# Editing an antibody against a Sphingomonadales PilZ domain-containing protein

The target is a PilZ domain-containing protein from Sphingomonadales: MQDHHSLGAARRATRLKLFEPVLLRVQGLPVRAHLLDLSMTGALAHSDSPPQVGDHVVIEASALSVAGRVMWVRAKRFGVHFDLPLPQFTVDRVVRGD

The starting antibody Fv, numbered sequentially along its heavy chain (HC) and light chain (LC): VH: QVQLQESGPGLVKPSETLSLTCTVSGFSITDYTVHWVRQAPGKGLEWLGVIPSSGDARYNTPFTSRLTISVDTSKNQFSLKLSSVTAADTAVYYCARGKSLTLDHWGQGTLVTVSS VL: EIVLTQSPDFQSVTPKEKVTITCRASQSVRTILHWYQQKPDQSPKLLIKHASILLSGIPSRFSGSGSGTDFTLTINSLEAEDAATYYCQQSYGDEWTFGQGTKLEIK

Folding the sequences together gives this model.
């Protein structure tokens, strides 16, 4: 029953709430990336040079600096779980583009 | 200085494919998204989809089988193709720049009429 | 799908009066709701982002408020050039939606 309700998986897997340019640091080396979604506990991101599962990364932008672990990679998209959750006001600021 | 301009044929026959181009200038396409929105004559705004410069488009659910949005980064151009059109697809089509979950700059729009 | 319902659909207003337009979301969109103005034969124009943040160049007579499901656009002293259709729009959900529009006319 639930399998029929996930009919949009291919198109829904293309989650794109944001497209915020960020710098991804992988072992200190900078890589260009974009945030596609952001929460207090994690991020969905895209890069032409994605990290590997298990990598520890730092996501940097003007209003954001957060460390986390890459939990999954699918093609050029990846999910990051943060070491420490972000305050909601930080998430809101990034989303609003203040 | 931010500009978006839609172009394409104003008349399309039923069952054929509607094809439009949005040419952009005044901003880096690597930092923003482009959205397509349409408005049937005398009606409200309908969001069709979005594409980042990385090329992974996302579509409004009713259109997923007929709509393709793409980007040519070398030309600063975004494209929309809507297949199997009917009179219900007659509308003004807009491209708009996505910034911070908003549509902060819009093209002038182009009317596409679907008629025999 | 998140449905936005505006009220009223239409309003005829005397200049210098206060105008209030509401937008109700079918589920919470937190503050991720925006207002656009569309004058006849023109493209929409972003007025207010994220419920209450006025865009640069927009007259201060425009303001927005609300969070969750209930949002308000206010024009404190209507001017003739404010005759337009106003749309709310949410981008909290995966699919962006607009309200049906509120048309303002000058009496």

All structures and outcomes here are computed predictions that have not been tested experimentally.

## HC Y59->T + HC S100->R + HC L101->Y

Problem: What do a smaller CDR-H2 residue and two larger CDR-H3 residues do?

Solution: The design is predicted to bind worse, so the start remains the parent sequence. Originally, HC Y59 rests against target R11, HC S100 hydrogen-bonds to the target R96 backbone, and HC L101 meets target K17, L18 and V95. The variant cannot be placed reliably, leaving the cause open.

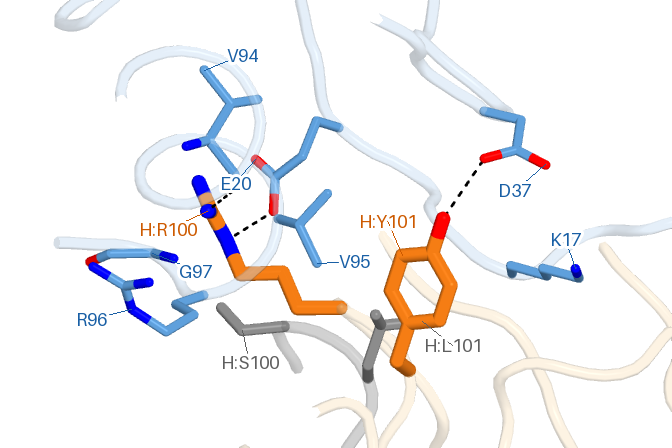
HC S100->R + HC L101->Y near target K17, V95 and R96, with old side chains gray, new ones orange and target residues blue. Only one of the repeated predictions is pictured each time, with dashes for its possible hydrogen bonds; a bond that most other predictions lack is treated as absent in the text.

## HC S54->D

Problem: How does an added negative charge in CDR-H2 fare?

Solution: It is predicted to stabilize the complex greatly, and this becomes the parent sequence. Serine touches target H46, while aspartate also reaches target F19. The antibody shifts, trading HC contacts with target L16 for one from LC I32, and HC S100 gains a backbone hydrogen bond to target E20. The acid may suit the positive charge of nearby target R77.

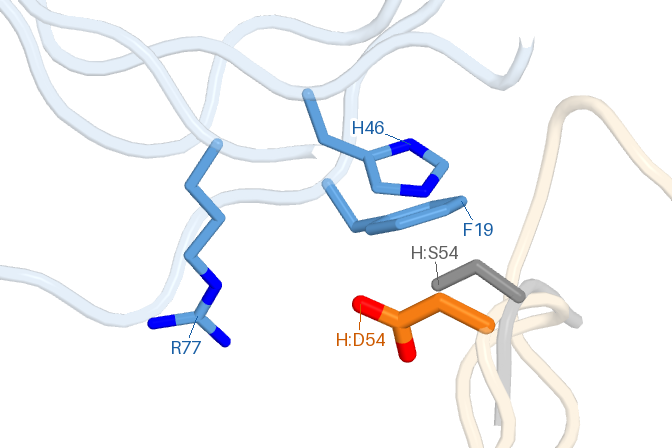
HC S54->D beside target F19, H46 and R77.

## HC L101->N + LC H50->N + LC I53->H

Problem: What happens when CDR-H3 and CDR-L2 become more polar?

Solution: These edits are expected to hurt badly. HC 101 exchanges packing against target L16 and L18 for a hydrogen bond to the target V95 backbone. LC 50 loses target V95, LC 53 loses target R96, and the antibody moves. Hydrogen bonds may be poor substitutes for nonpolar contact here, though no edit is isolated.

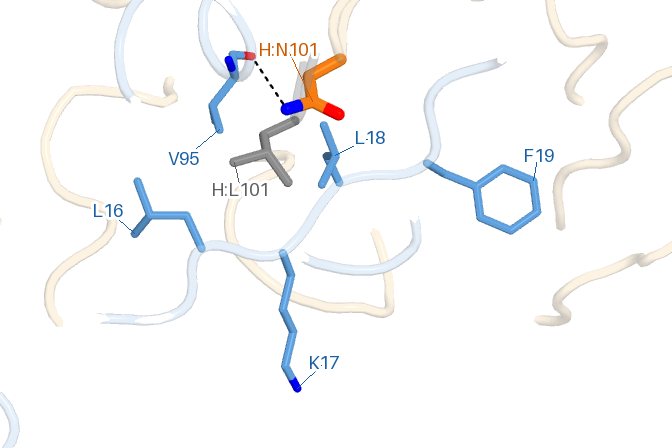
HC L101->N among target L16, L18 and V95.

## HC D31->L + HC S100->G + HC L101->V

Problem: How does a greasier CDR-H1 combine with smaller CDR-H3 side chains?

Solution: Predicted binding is far worse. In the parent sequence, HC D31 contacts target P21, HC S100 makes a backbone hydrogen bond to target E20, and HC L101 lies against target L16 and L18. Glycine might loosen the loop and valine might fall short, but the variant's placement is too uncertain to tell.

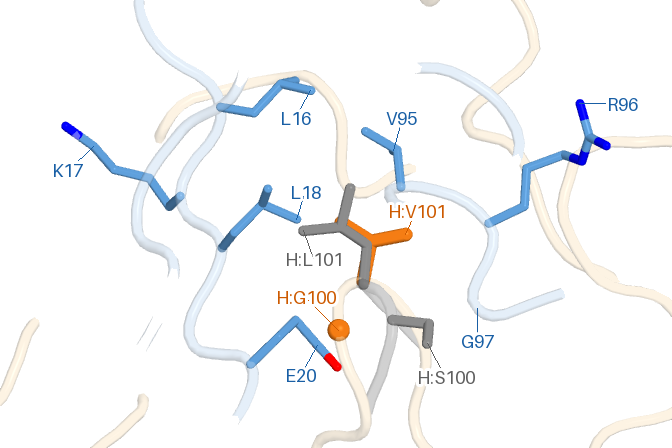
HC S100->G + HC L101->V overlaid on the parent's pose, near target L16, L18 and E20.

## HC T30->Y + HC S53->A + LC S52->N

Problem: What comes of adding a ring and replacing two serines?

Solution: Predicted binding is about the same, and the parent sequence stays. HC Y30 keeps threonine's backbone hydrogen bond to target H34, which needs no particular side chain. HC A53 settles against target F19, while LC 52 has no lasting target contact in either form.

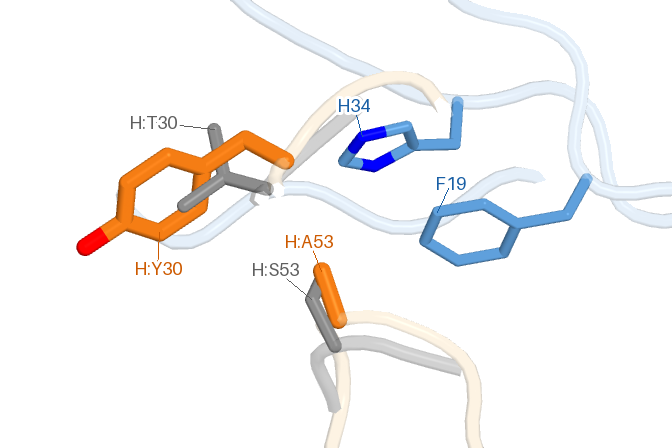
HC T30->Y + HC S53->A with target F19 and H34.

## HC S100->N

Problem: What changes when an amide replaces this CDR-H3 hydroxyl?

Solution: The edit is expected to help and joins the parent sequence. Asparagine keeps the backbone hydrogen bond to target E20, adds bonds to the backbone of target V94 and V95, and leans on target R96. Its longer side chain probably reaches groups at the helix end that serine misses.

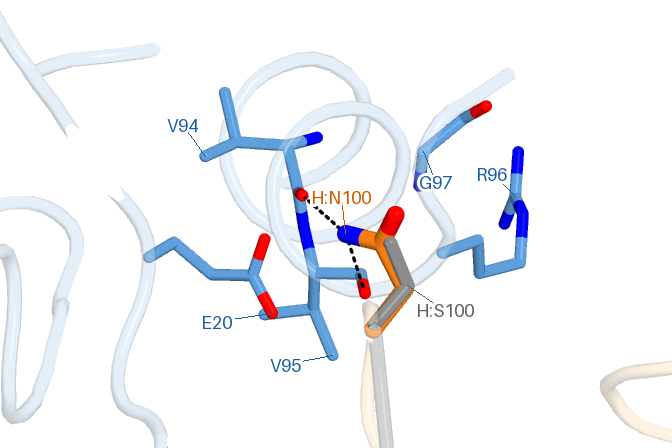
HC S100->N with target E20, V94, V95 and R96.

## HC Y32->I

Problem: Does it matter whether this CDR-H1 residue is aromatic or branched?

Solution: Isoleucine is predicted to destabilize the complex, so tyrosine stays. Both only graze target F19, and HC D31 even gains a hydrogen bond to target H34. The contacts do not explain the loss.

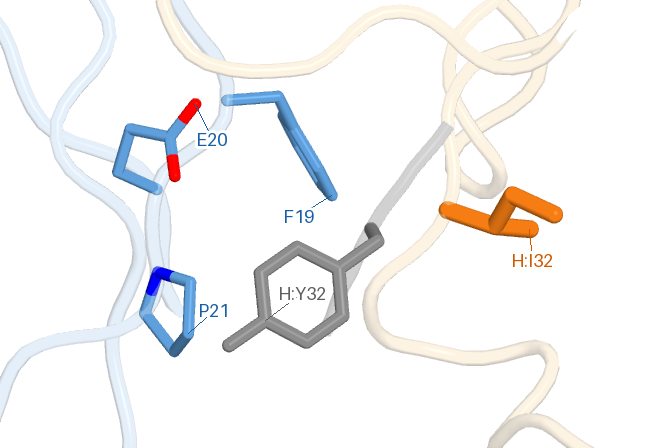
HC Y32->I near target F19, E20 and P21.

## HC T30->Y + HC I51->Y + LC E95->P

Problem: How does tyrosine at HC 30 fare with different partners?

Solution: This design is predicted to bind better, and all three edits enter the parent sequence. HC Y30 gives up threonine's hydrogen bond to target R32 but spreads across target R32, H34 and D48, keeping its backbone bond. Neither HC 51 nor LC 95 steadily touches the target, though they could shape their loops. The ring cannot take sole credit, especially as its earlier combination is neutral.

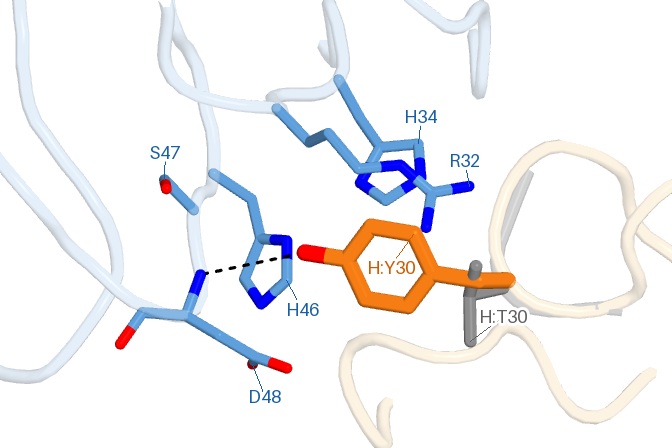
HC T30->Y beside target R32, H34 and D48.

## LC R30->W

Problem: What if a large aromatic replaces this CDR-L1 arginine?

Solution: The edit is expected to hurt severely. Arginine only brushes target L16, yet the tryptophan variant has no dependable modelled pose. So light a contact does not account for so large an effect.

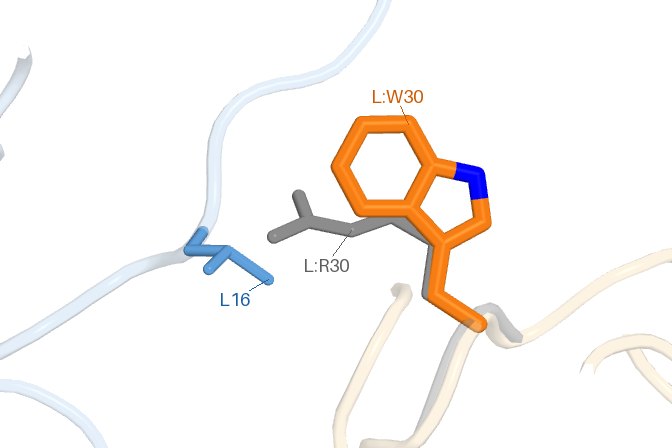
LC R30->W overlaid on the parent's pose, near target L16.

## HC T33->I

Problem: What does a more hydrophobic side chain do at HC 33?

Solution: Predicted stability is essentially unchanged, and threonine stays. Both branched residues sit against target F19, suggesting that this contact needs neither the hydroxyl nor extra bulk.

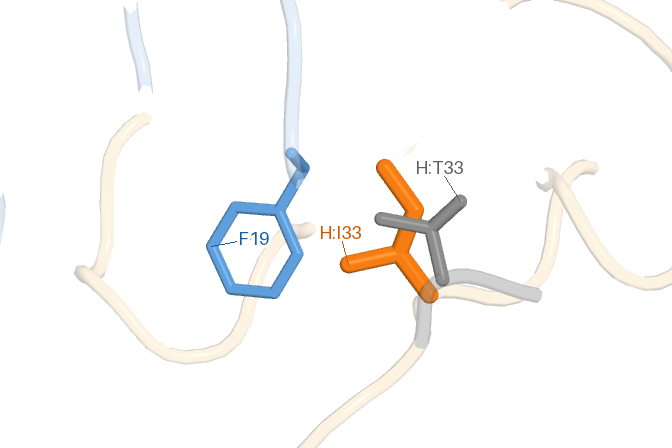
HC T33->I beside target F19.

## HC D54->S + HC D56->W + HC R58->D

Problem: What follows from rearranging the charges of CDR-H2?

Solution: The combination is predicted to destabilize the complex. HC 54 and HC 56 both lose salt bridges to target R77, although the tryptophan lies against it. HC D58 replaces a like-charge encounter with target K17 by salt bridges to target R15 and K17. Those gains may be too small to offset the losses at target R77 and elsewhere.

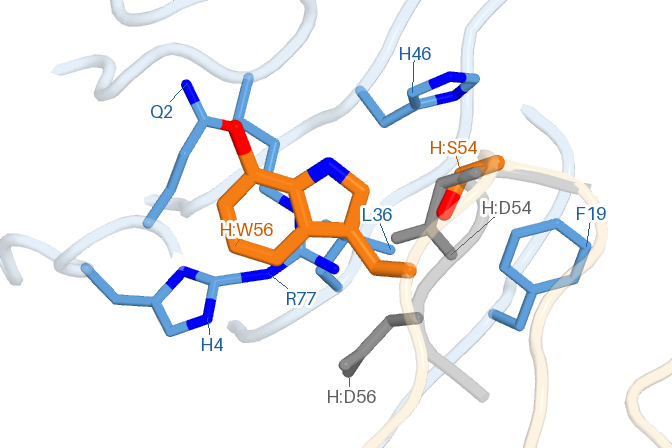
HC D54->S + HC D56->W near target F19, H46 and R77.

## HC R58->K

Problem: Are the two basic side chains interchangeable here?

Solution: Lysine is predicted to bind far worse. Arginine lies against target K17 despite their like charges, whereas lysine merely skims target L16. HC D54 also loses target F19 and H46, and HC D56 loses its salt bridge to target R77. Arginine's shape may help seat the whole loop.

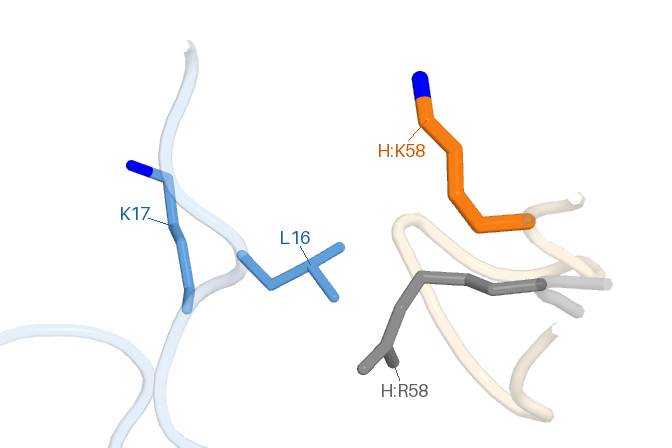
HC R58->K with target L16 and K17.

## HC S53->A

Problem: What does removing this hydroxyl do on its own?

Solution: It is expected to make little difference and is not kept. Serine lightly touches target F19 and H34, and alanine sits more snugly on F19, apparently too small a change to matter.

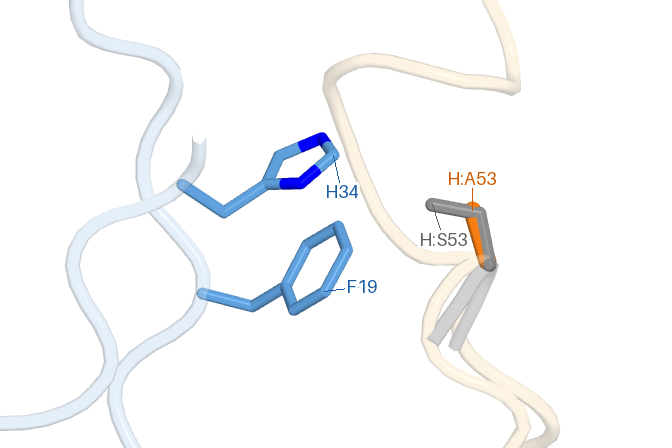
HC S53->A near target F19 and H34.

## HC R58->Y + HC N100->R + LC I53->W

Problem: How do two new aromatics and a CDR-H3 arginine fare?

Solution: Together they are predicted to destabilize the complex greatly. HC R100 gains a salt bridge to target E20 but loses the bonds to the target V94 and V95 backbone. HC Y58 lets go of target K17, LC W53 retains contact with target R96 and D98, and the antibody shifts. Either HC edit is a plausible cause, but neither is isolated.

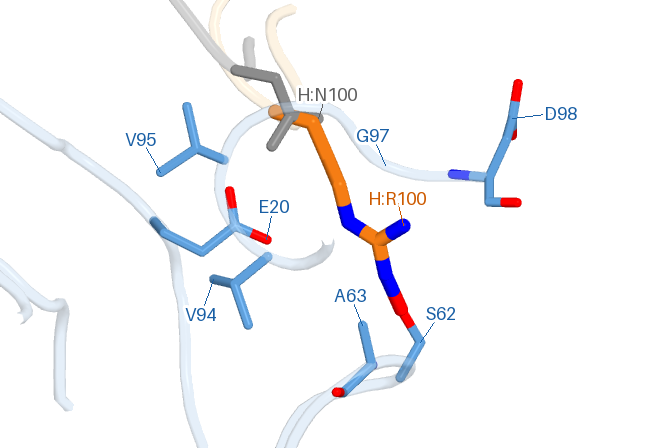
HC N100->R among target E20, V94, V95 and G97.

## LC I53->N

Problem: Does polarity matter at this CDR-L2 position?

Solution: Predicted binding holds about level, and isoleucine stays. Asparagine swaps packing against target R96 and D98 for a hydrogen bond to D98, seemingly an even trade.

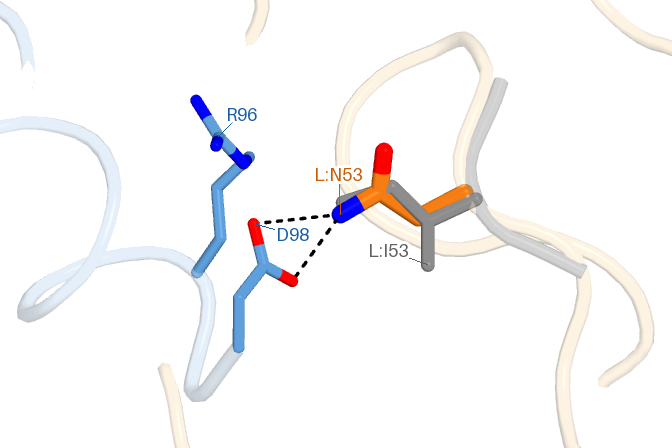
LC I53->N beside target R96 and D98.

## HC Y32->T + HC P52->F + HC D54->M

Problem: What happens with a smaller HC 32 and a more hydrophobic CDR-H2?

Solution: The design is predicted to bind much worse. HC T32 loses tyrosine's contact with target P21, while HC F52 meets target F19 as proline does. HC M54 adds contact with target L36 but forfeits the salt bridge to target R77. The extra nonpolar surface apparently cannot cover these losses.

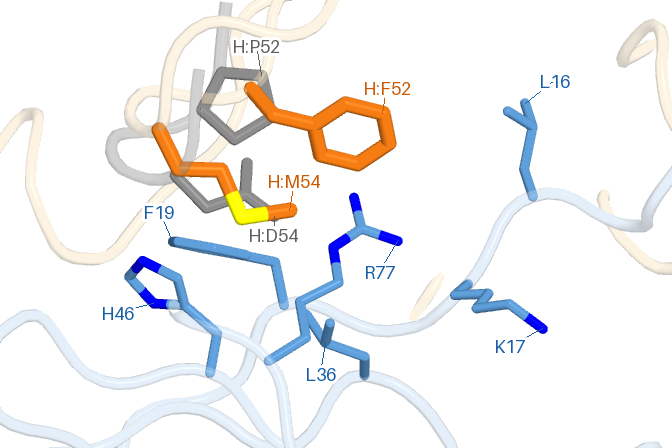
HC P52->F + HC D54->M near target F19, L36, H46 and R77.

## HC D31->W + HC S53->M + LC I32->D

Problem: What do two bulkier HC residues and a new LC acid bring?

Solution: They are expected to hurt substantially. HC W31 covers target P21, R32 and H34 but loses the salt bridge to R32, and HC M53 hardly reaches target F19. LC D32 leaves target L16 to pair with target R15, which also lies near the positive LC R30. Lost pairing, lost packing and repulsion could all contribute.

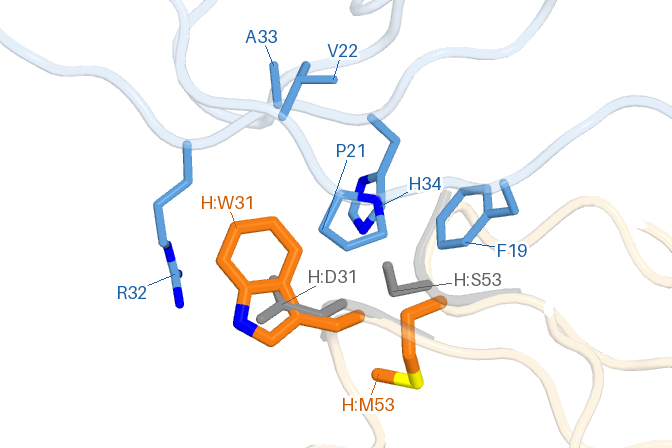
HC D31->W + HC S53->M with target F19, P21, R32 and H34.

## HC T30->Y + HC I51->Y + HC S54->D + HC S100->N + LC E95->P

These five edits give the best design, which has a confidently modelled interface and is predicted to bind far better than the start.

Its sequence: VH: QVQLQESGPGLVKPSETLSLTCTVSGFSIYDYTVHWVRQAPGKGLEWLGVYPSDGDARYNTPFTSRLTISVDTSKNQFSLKLSSVTAADTAVYYCARGKNLTLDHWGQGTLVTVSS VL: EIVLTQSPDFQSVTPKEKVTITCRASQSVRTILHWYQQKPDQSPKLLIKHASILLSGIPSRFSGSGSGTDFTLTINSLEAEDAATYYCQQSYGDPWTFGQGTKLEIK

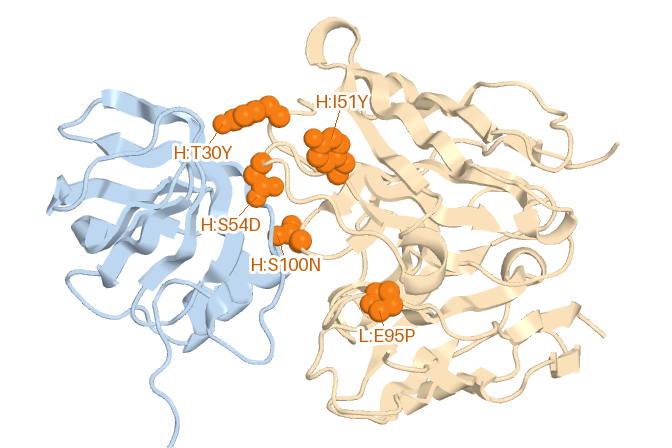
The final complex, with the target pale blue, the antibody pale orange and side chains that differ from the start as orange spheres.

## What this target wants from a binder

The predictions favor aspartates at HC 54 and HC 56 facing target R77, with HC T33, P52 and D54 gathered around target F19. At HC 100 they favor asparagine, whose amide suits target E20 and the backbone of V94 and V95. HC D54 and HC N100 have the clearest support, since each is expected to help as a single edit. Single edits also argue for keeping HC R58, HC Y32 and LC R30.

Evidence from combined edits is less direct. It favors tyrosine at HC 30 and an acid at HC 31 beside target R32, along with hydrophobic side chains at HC 101 and LC 32 against target L18 and L16. HC 33, HC 53 and LC 53 tolerate the modest swaps tried alone.

The predictions discourage removing the CDR-H2 acids, replacing HC L101, or treating lysine as equivalent to arginine at HC 58. They also discourage trading salt bridges for bulk: each design that puts a large hydrophobic residue in place of an interface aspartate is predicted to bind worse.